# Editing an antibody Fv against a fructose-like EIIB protein

The target is PTS system fructose-like EIIB component 1 from Escherichia coli O157:H7.

Target sequence: MSKKLIALCACPMGLAHTFMAAQALEEAAVEAGYEVKIETQGADGIQNRLTAQDIAEATIIIHSVAVTPEDNERFESRDVYEITLQDAIKNAAGIIKEIEEMIASEQQ

Starting Fv, numbered sequentially along each chain: VH: EVQLVESGGGLVQPGRSLRLSCTASGFTSSFYIFSWVRQAPGKGLEWVAEIIIWSSGQHTEYAESVKGRFTISRDDSKSIVYLQMNSLRTEDTALYYCTRLDVAIVEEDDDFYFFIDVWGKGTTVTVSS VL: DIQMTQSPSSVSASVGDRVTITCRASQSIGKNLNWYQQKPGKAPKLLIYAASSLQSGVPSRFSGSGSGTDFTLTISSLQPEDFASYFCQQYDDGRQTFGGGTKVEME

Modelled complex:
């Protein structure tokens, strides 16, 4: 199974910050070797909505959010790593590496 | 170095259409913000439209004075931004600037702030009978 | 949309004078306020972003202050190249508003 990273970016602060966070996560995840899909939620609605299959197949699930996402119930059965939009913009690669290390230590 | 070159301005009658082009040159990332800002003769600056782009999506915004008449778009290469201007009015007469916005972090409050860092030289649109 | 009220609309000044220009937003915009300079026949250029952050290459005689609704651009000692028009601008999530501008001209 190829490794897959999914994320959800949502913020009432604005679409520019939301798209910056999404772009930063996508670039970092691709660089780390992941297949990537990122949903955004904002004033223009939901784009790239994550499906049940996406959520089931993901190795890493990140919420880069300032608010509770719409339909957050979709994620009830999964470990979700919550970060701010600023964390994603500033340090997406470091965050992904940190998550990978946590997953690896859980599987020792 | 990023440079913006506008074209497509001219003299048109009210009610007609015109399309402006903005060719960007230089290195760009996959996230960027372009806008059109106009300046009527002897007047101040007025924002017209903006497009915010990332690799998997985009968003457009319009000033109320042009909403429904103007459309900002880009070509698939992401090197050209367009402004389609329909139902032109005499009050649309202006010098039209293509602009790019950049972002910086302000460490005191750890937040990101946007500003226009590149302006084209502009292209003139004149709407008269 | 947010309205930006800029004053004065013009000022006559001499080299060496202190010049102060103000902008007021119709609602709080935090520090999302930029200042631009425009010389006749030229495109504007950025002076200050985030209310008080000086753009690279801009002389230190330019300073900005304010937060919320009231903002000030100050030129501490006017130089010959500073005779120009100045505009404040707010940016709010894909939407922009400019102040009406201030023309600084030689007395």
């Amino acid at each position: 199974m190829s490794k897959k990273l999914i994320a959800l970016c949502a913020c009432p602060m604005g679409l520019a910050h939301t798209f910056m966070a999404a772009q930063a996560l996508e670039e970092a995840a691709v660089e780390a070797g992941y297949e990537v899909k990122i949903e955004t939620q904002g004033a223009d609605g939901i784009q790239n909505r994550l499906t049940a299959q996406d959520i089931a197949e993901a190795t890493i699930i990140i919420h880069s959010v300032a608010v509770t996402p719409e339909d957050n119930e979709r994620f009830e059965s999964r470990d979700v790593y919550e970060i701010t939009l600023q964390d994603a913009i500033k340090n997406a690669a470091g965050i992904i590496k940190e998550i990978e290390e946590m997953i690896a230590s859980e599987q020792q | 170095e990023v440079q913006l070159v506008e074209s497509g301005g001219g003299l048109v009658q009210p009610g007609r259409s015109l399309r402006l082009s903005c060719t960007a040159s230089g290195f760009t990332s996959s996230f960027y913000i372009f806008s059109w800002v106009r300046q009527a003769p002897g007047k101040g600056l007025e924002w017209v439209a903006e497009i915010i782009i990332w690799s998997s999506g985009q968003h457009t915004e319009y000033a109320e004075s042009v909403k429904g008449r103007f459309t900002i778009s880009r070509d698939d290469s992401k090197s050209i931004v367009y402004l389609q201007m329909n139902s032109l009015r005499t009050e649309d007469t202006a010098l039209y600037y293509c602009t790019r916005l950049d972002v910086a972090i302000v460490e005191e409050d750890d937040d990101f702030y946007f500003f226009i860092d590149v302006w084209g030289k502009g292209t003139t649109v004149t709407v008269s009978s | 949309d947010i309205q930006m009220t800029q004053s004065p609309s013009s000022v006559s000044a001499s080299v060496g004078d202190r010049v102060t220009i103000t902008c007021r937003a119709s609602q709080s915009i935090g520090k999302n306020l930029n200042w631009y300079q425009q010389k006749p026949g030229k495109a504007p250029k950025l002076l200050i972003y985030a209310a008080s952050s000086l753009q690279s290459g801009v002389p230190s005689r330019f300073s900005g202050s304010g937060s919320g609704t009231d903002f000030t651009l100050t030129i501490s000692s006017l130089q010959p190249e500073d005779f120009a028009s100045y505009f404040c601008q707010q940016y709010d999530d894909g939407r922009q508003t400019f102040g009406g501008g201030t023309k600084v001209e030689m007395e």

All structures and binding changes described here are computed predictions, unconfirmed by measurement.

## The heavy-chain loops

Round 1 makes heavy S30->K + heavy I105->Y. Predicted affinity rises, and this variant becomes the incumbent, the design that receives the next edits. In CDR-H1, the lysine only grazes target Q23 and E27, as the serine did. In CDR-H3, tyrosine replaces isoleucine against target K90, perhaps offering a broader surface to that residue's long hydrocarbon stem. Heavy D111 also gains hydrogen bonds to target H17 and Q86. Neither edit can be credited alone.

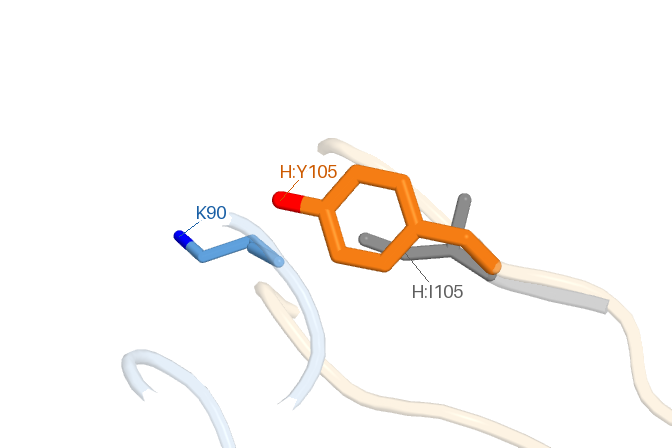
Heavy I105->Y beside target K90, with the old side chain gray, the new one orange and the target blue. Here and below, any dashes link polar atoms that lie close in one sampled model; a bond that most other predictions lack is treated as absent in the text.

In round 2, heavy G57->L is expected to enhance affinity slightly, and it is carried forward. This CDR-H2 glycine had no lasting contact, whereas leucine reaches target F19, Q47 and N48. Heavy K30 gains a salt bridge to target E26, but heavy S55 loses its hydrogen bonds to target Q23 and E26. That trade may explain why the benefit is small.

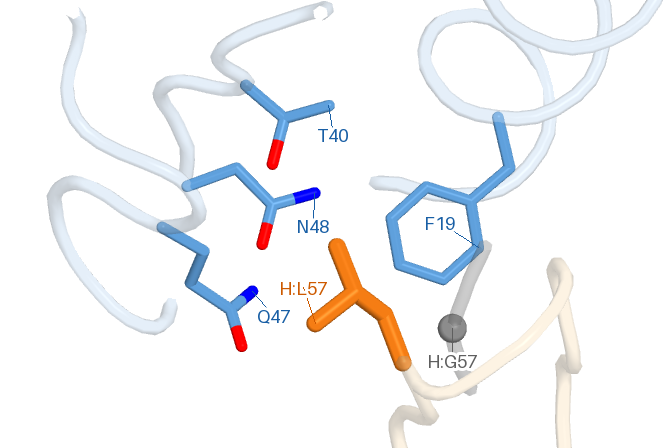
Heavy G57->L with target F19, T40, Q47 and N48.

Round 3 tries heavy S29->T. Predicted affinity falls, so serine stays. It brushes target Q23, while threonine makes no consistent contact. So small a difference does not explain the result, although a branched side chain might alter the shape of CDR-H1.

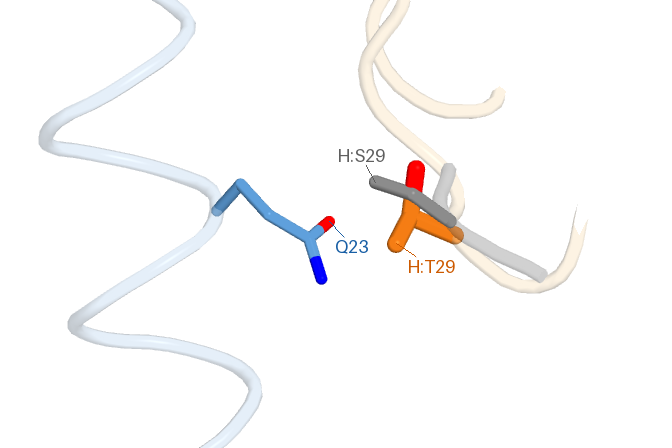
Heavy S29->T near target Q23.

## The light-chain edge

Round 4 combines heavy I53->V + light Y91->W + light D93->G + light G94->T. Predicted affinity holds about level, and the incumbent stands. Heavy 53 still only skims target F19, and light 91 target A16. Glycine at light 93 gives up the aspartate's hydrogen bonds to target H17 and the backbone of L15 and A16, while light T94 just reaches target M13 and G14. Either those bonds add little or other changes offset their loss.

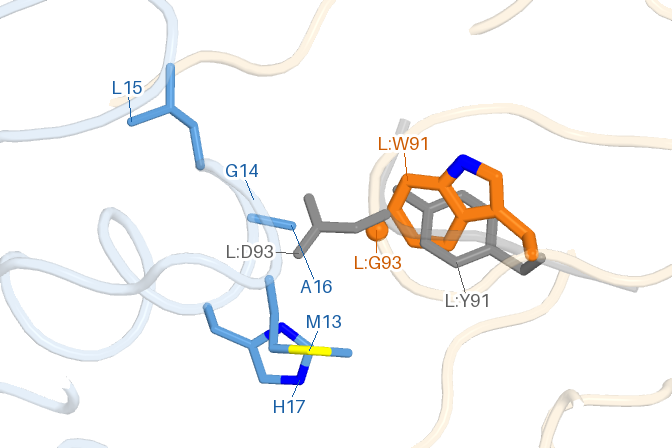
Light D93->G and light Y91->W beside target residues M13 through H17.

Round 5 isolates light D93->G, which leaves predicted affinity essentially unchanged and is not kept. The same hydrogen bonds disappear, leaving a faint contact with target A16. A charged group must shed water to make such bonds, and here that cost may cancel their benefit.

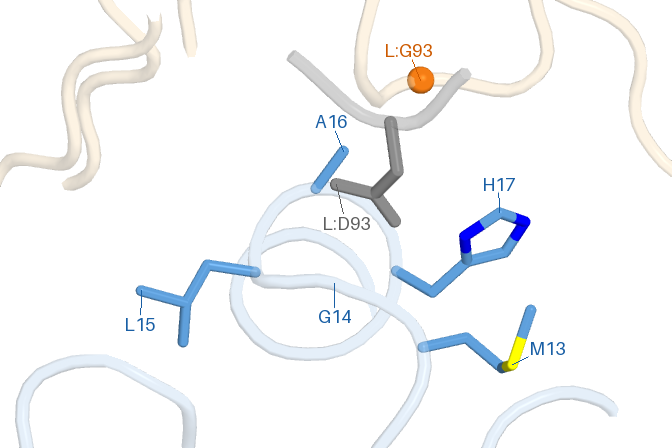
Light D93->G with target M13, G14, L15, A16 and H17.

## Around the target helix bearing F19 and M20

With heavy S29->L + heavy F31->Y + heavy W54->L + heavy F112->Q in round 6, predicted affinity falls sharply, and the set is dropped. The variant cannot be placed reliably on the target, so only the old contacts offer clues. Heavy F31 covers target A16, F19, M20 and Q23. Heavy W54 spans that helix and the strand residues I38 and T40, and heavy F112 lies against target M20, Q86, I89 and K90. Altering these rings together probably disrupts the nonpolar core, but no single edit can be blamed.

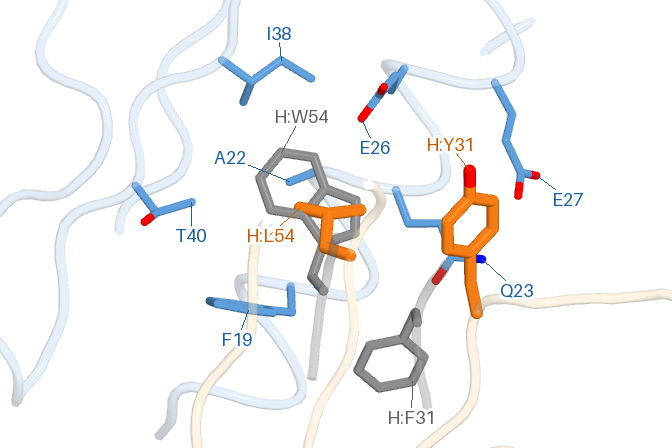
Heavy W54->L and heavy F31->Y with target residues including F19, Q23, E26 and I38.

Round 7 makes heavy K30->I + heavy I52->A + heavy D110->M + light D93->T. It is expected to reduce affinity greatly and is set aside, again without a trustworthy model of the complex. In the incumbent, heavy K30 and D110 form salt bridges with target E26 and K90 respectively, heavy I52 rests on target A16 and F19, and light D93 bonds to the start of the helix. Lost charge pairing and a cavity at heavy 52 are both plausible causes.

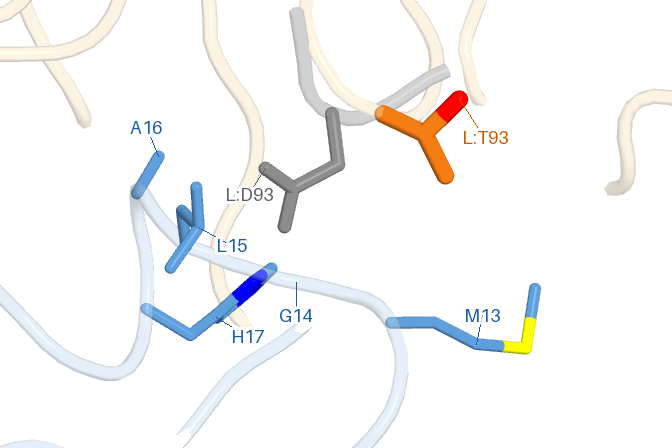
Light D93->T near target residues M13 through H17.

Round 8 pairs heavy F31->I + light D93->V. Predicted affinity falls steeply, and neither edit is kept. Of the phenylalanine's partners, isoleucine retains only target M20. Light V93 now forms backbone hydrogen bonds with target M13 and G14. Heavy K30 switches from target E26 to E27, and heavy L57 leaves target F19 and Q47, suggesting that the whole binder shifts.

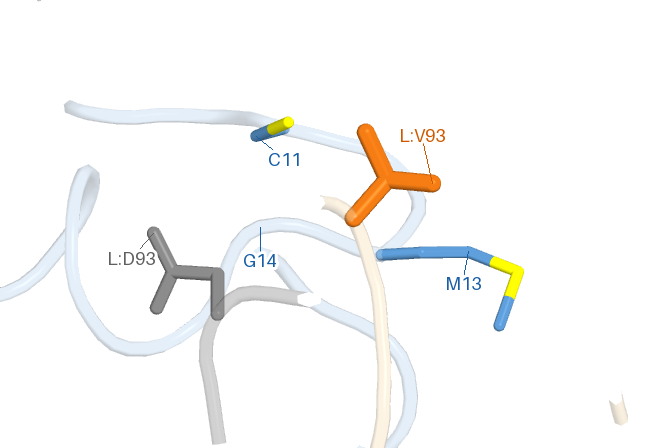
Light D93->V with target C11, M13 and G14, the old binder superimposed on the new placement.

In round 9, heavy F31->Q alone is expected to reduce affinity severely, so phenylalanine remains. Glutamine makes no stable target contact, and heavy K30 and L57 change much as in round 8, this time with no light-chain edit. The ring probably seats the binder against target A16, F19 and M20, a nonpolar patch that suits a flexible amide poorly.

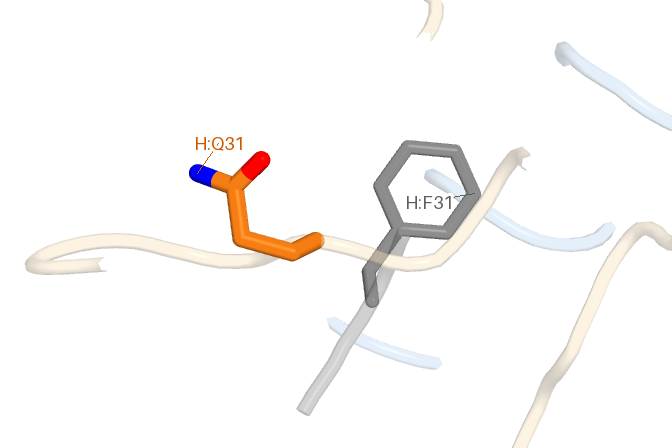
Heavy F31->Q, with the old binder superimposed on the new placement and no target residue near enough to draw.

## The start of the helix and nearby loops

Round 10 takes light Y91->W by itself. Predicted affinity hardly moves, and the incumbent is retained. The larger ring sits more fully against target A16, but heavy F114 loses its contact with target H17. One contact may simply be traded for another.

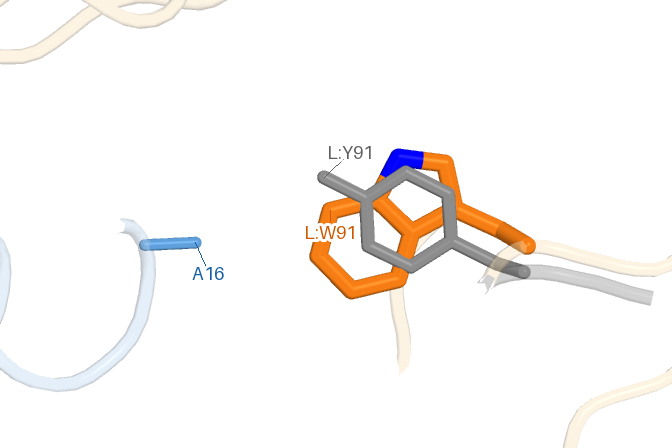
Light Y91->W beside target A16.

Round 11 introduces heavy F31->M + heavy H59->K. The pair is expected to reduce affinity and is discarded. Methionine still covers target A16, F19 and M20, though perhaps less snugly than a flat, rigid ring. Lysine stays against target L15 and D44 but lacks the histidine's hydrogen bond to D44, and no salt bridge appears despite the opposite charges. Either edit could be responsible.

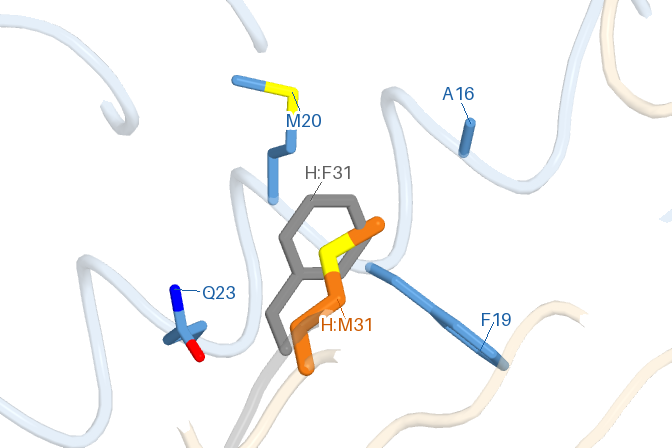
Heavy F31->M with target A16, F19, M20 and Q23.

After heavy S56->D + light G94->T in round 12, predicted affinity is about the same, and neither is adopted. Heavy 56 has no steady partner before or after, and light T94 makes only a glancing contact with target L15. The salt bridge from heavy K30 to target E26 disappears, which suggests that it is dispensable.

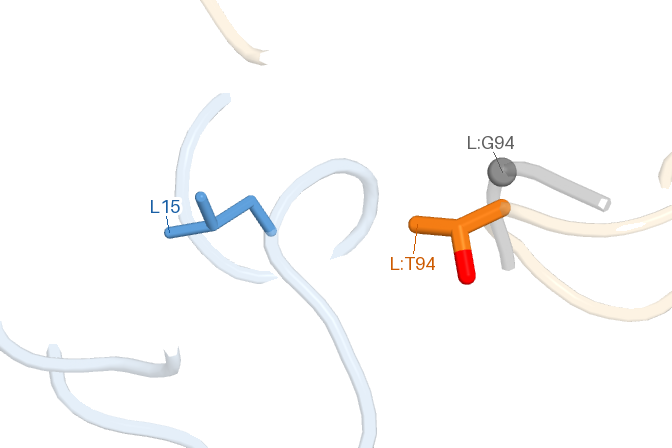
Light G94->T near target L15.

## CDR-H3 and CDR-L3

Round 13 combines heavy I53->V + heavy V103->A + light D93->G + light Q96->L. Predicted affinity rises, and all four edits enter the incumbent. Heavy V53 still skims target F19, heavy A103 keeps the contact with target M20, light G93 sheds the aspartate's hydrogen bonds, and light 96 has no persistent target contact in either form. Elsewhere, heavy Y105 gains a hydrogen bond to target K90 and heavy D111 to target H17, although heavy D110 now lies near the similarly charged target D87.

The edits at heavy 53 and light 93 appeared earlier in neutral variants, so those at heavy 103 and light 96 may contribute, perhaps by changing how CDR-H3 settles. Neither is tested alone.

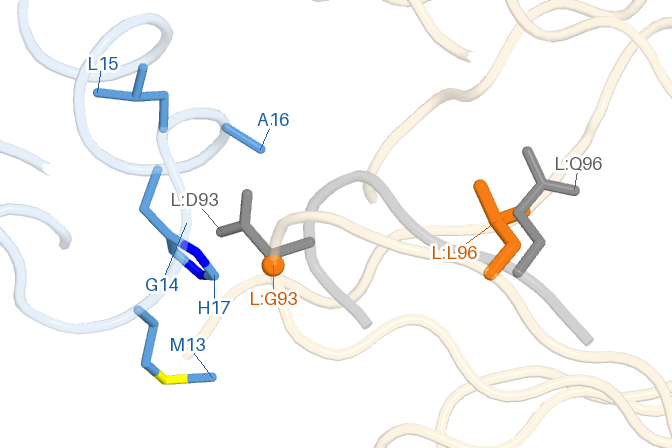
Light D93->G and light Q96->L with target residues M13 through H17.

Round 14 adds light G94->Q, with no appreciable change in predicted affinity, so glycine stays. Glutamine reaches target G14 from a position that had no regular contact. Meanwhile heavy I52 leaves target A16 and heavy D111 loses its bond to target H17, possibly cancelling any gain.

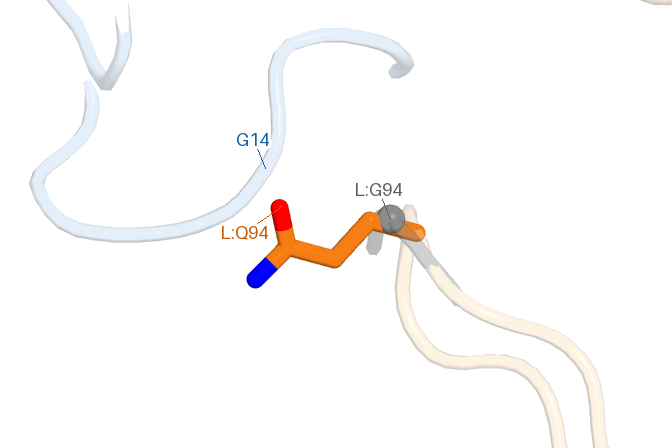
Light G94->Q beside target G14.

## The flanks near target E26 and K90

Heavy W54->R, in round 15, is expected to reduce affinity and is not retained. Arginine keeps contact with target F19, A22 and Q23 and forms a salt bridge with E26. However, it no longer reaches target I38 and T40, and the hydrogen bond to Q23 is gone. A charge pair apparently cannot replace a broad ring that covers helix and strand together.

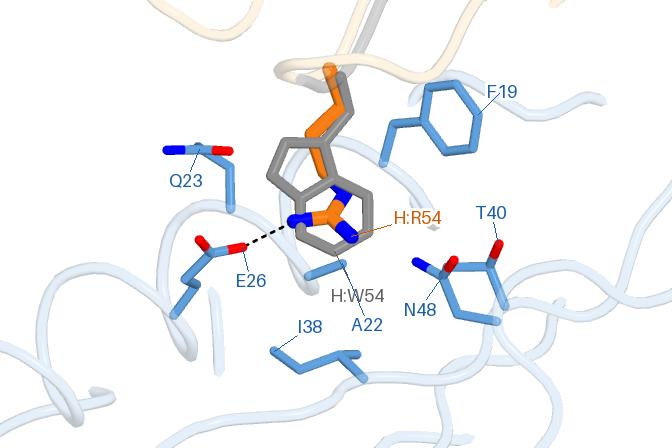
Heavy W54->R with target residues including F19, Q23, E26, I38 and T40.

Round 16 makes heavy S29->L + heavy D110->E + heavy F112->Y + light N32->V. Predicted affinity falls, and the incumbent stands. Heavy E110 loses the aspartate's salt bridge to target K90, although heavy E107 picks one up. Heavy Y112 preserves most of the phenylalanine's contacts but not that with target Q86. Neither heavy L29 nor light V32 engages the target. The cause is unresolved, though round 3 shows that an edit at heavy 29 can be costly by itself.

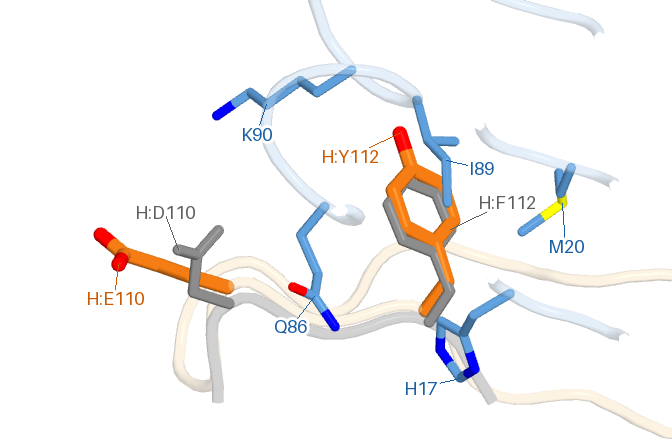
Heavy F112->Y and heavy D110->E with target H17, M20, Q86, I89 and K90.

## The whole interface

The best design is the round 13 incumbent, with predicted affinity far above that of the start. It carries heavy S30->K + I53->V + G57->L + V103->A + I105->Y and light D93->G + Q96->L.

Final sequence: VH: EVQLVESGGGLVQPGRSLRLSCTASGFTSKFYIFSWVRQAPGKGLEWVAEIIVWSSLQHTEYAESVKGRFTISRDDSKSIVYLQMNSLRTEDTALYYCTRLDAAYVEEDDDFYFFIDVWGKGTTVTVSS VL: DIQMTQSPSSVSASVGDRVTITCRASQSIGKNLNWYQQKPGKAPKLLIYAASSLQSGVPSRFSGSGSGTDFTLTISSLQPEDFASYFCQQYDGGRLTFGGGTKVEME

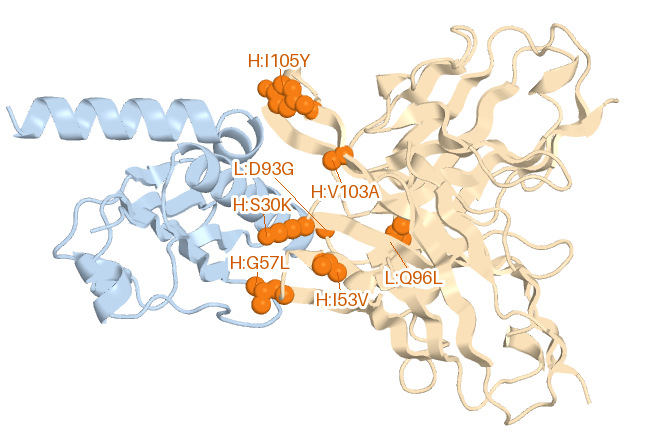
The final complex, with the target pale blue, the binder pale orange and side chains that differ from the start as orange spheres.

The predictions favor a largely nonpolar heavy-chain surface over target A16, F19 and M20. The clearest preferences are phenylalanine at heavy 31 and tryptophan at heavy 54, with a small benefit from leucine at heavy 57. Heavy I52, A103, F112 and F114 complete this surface, though none is varied alone. Around it, the modelled interface uses polar partners: heavy H59 for target D44, heavy D111 for target H17 and Q86, and heavy Y105 and D110 for target K90.

Light 91, 93 and 94 tolerate some change, but extra contact there brings no predicted gain. The predictions argue against trading the central rings for flexible polar or charged side chains, even to gain a salt bridge, and against enlarging heavy S29.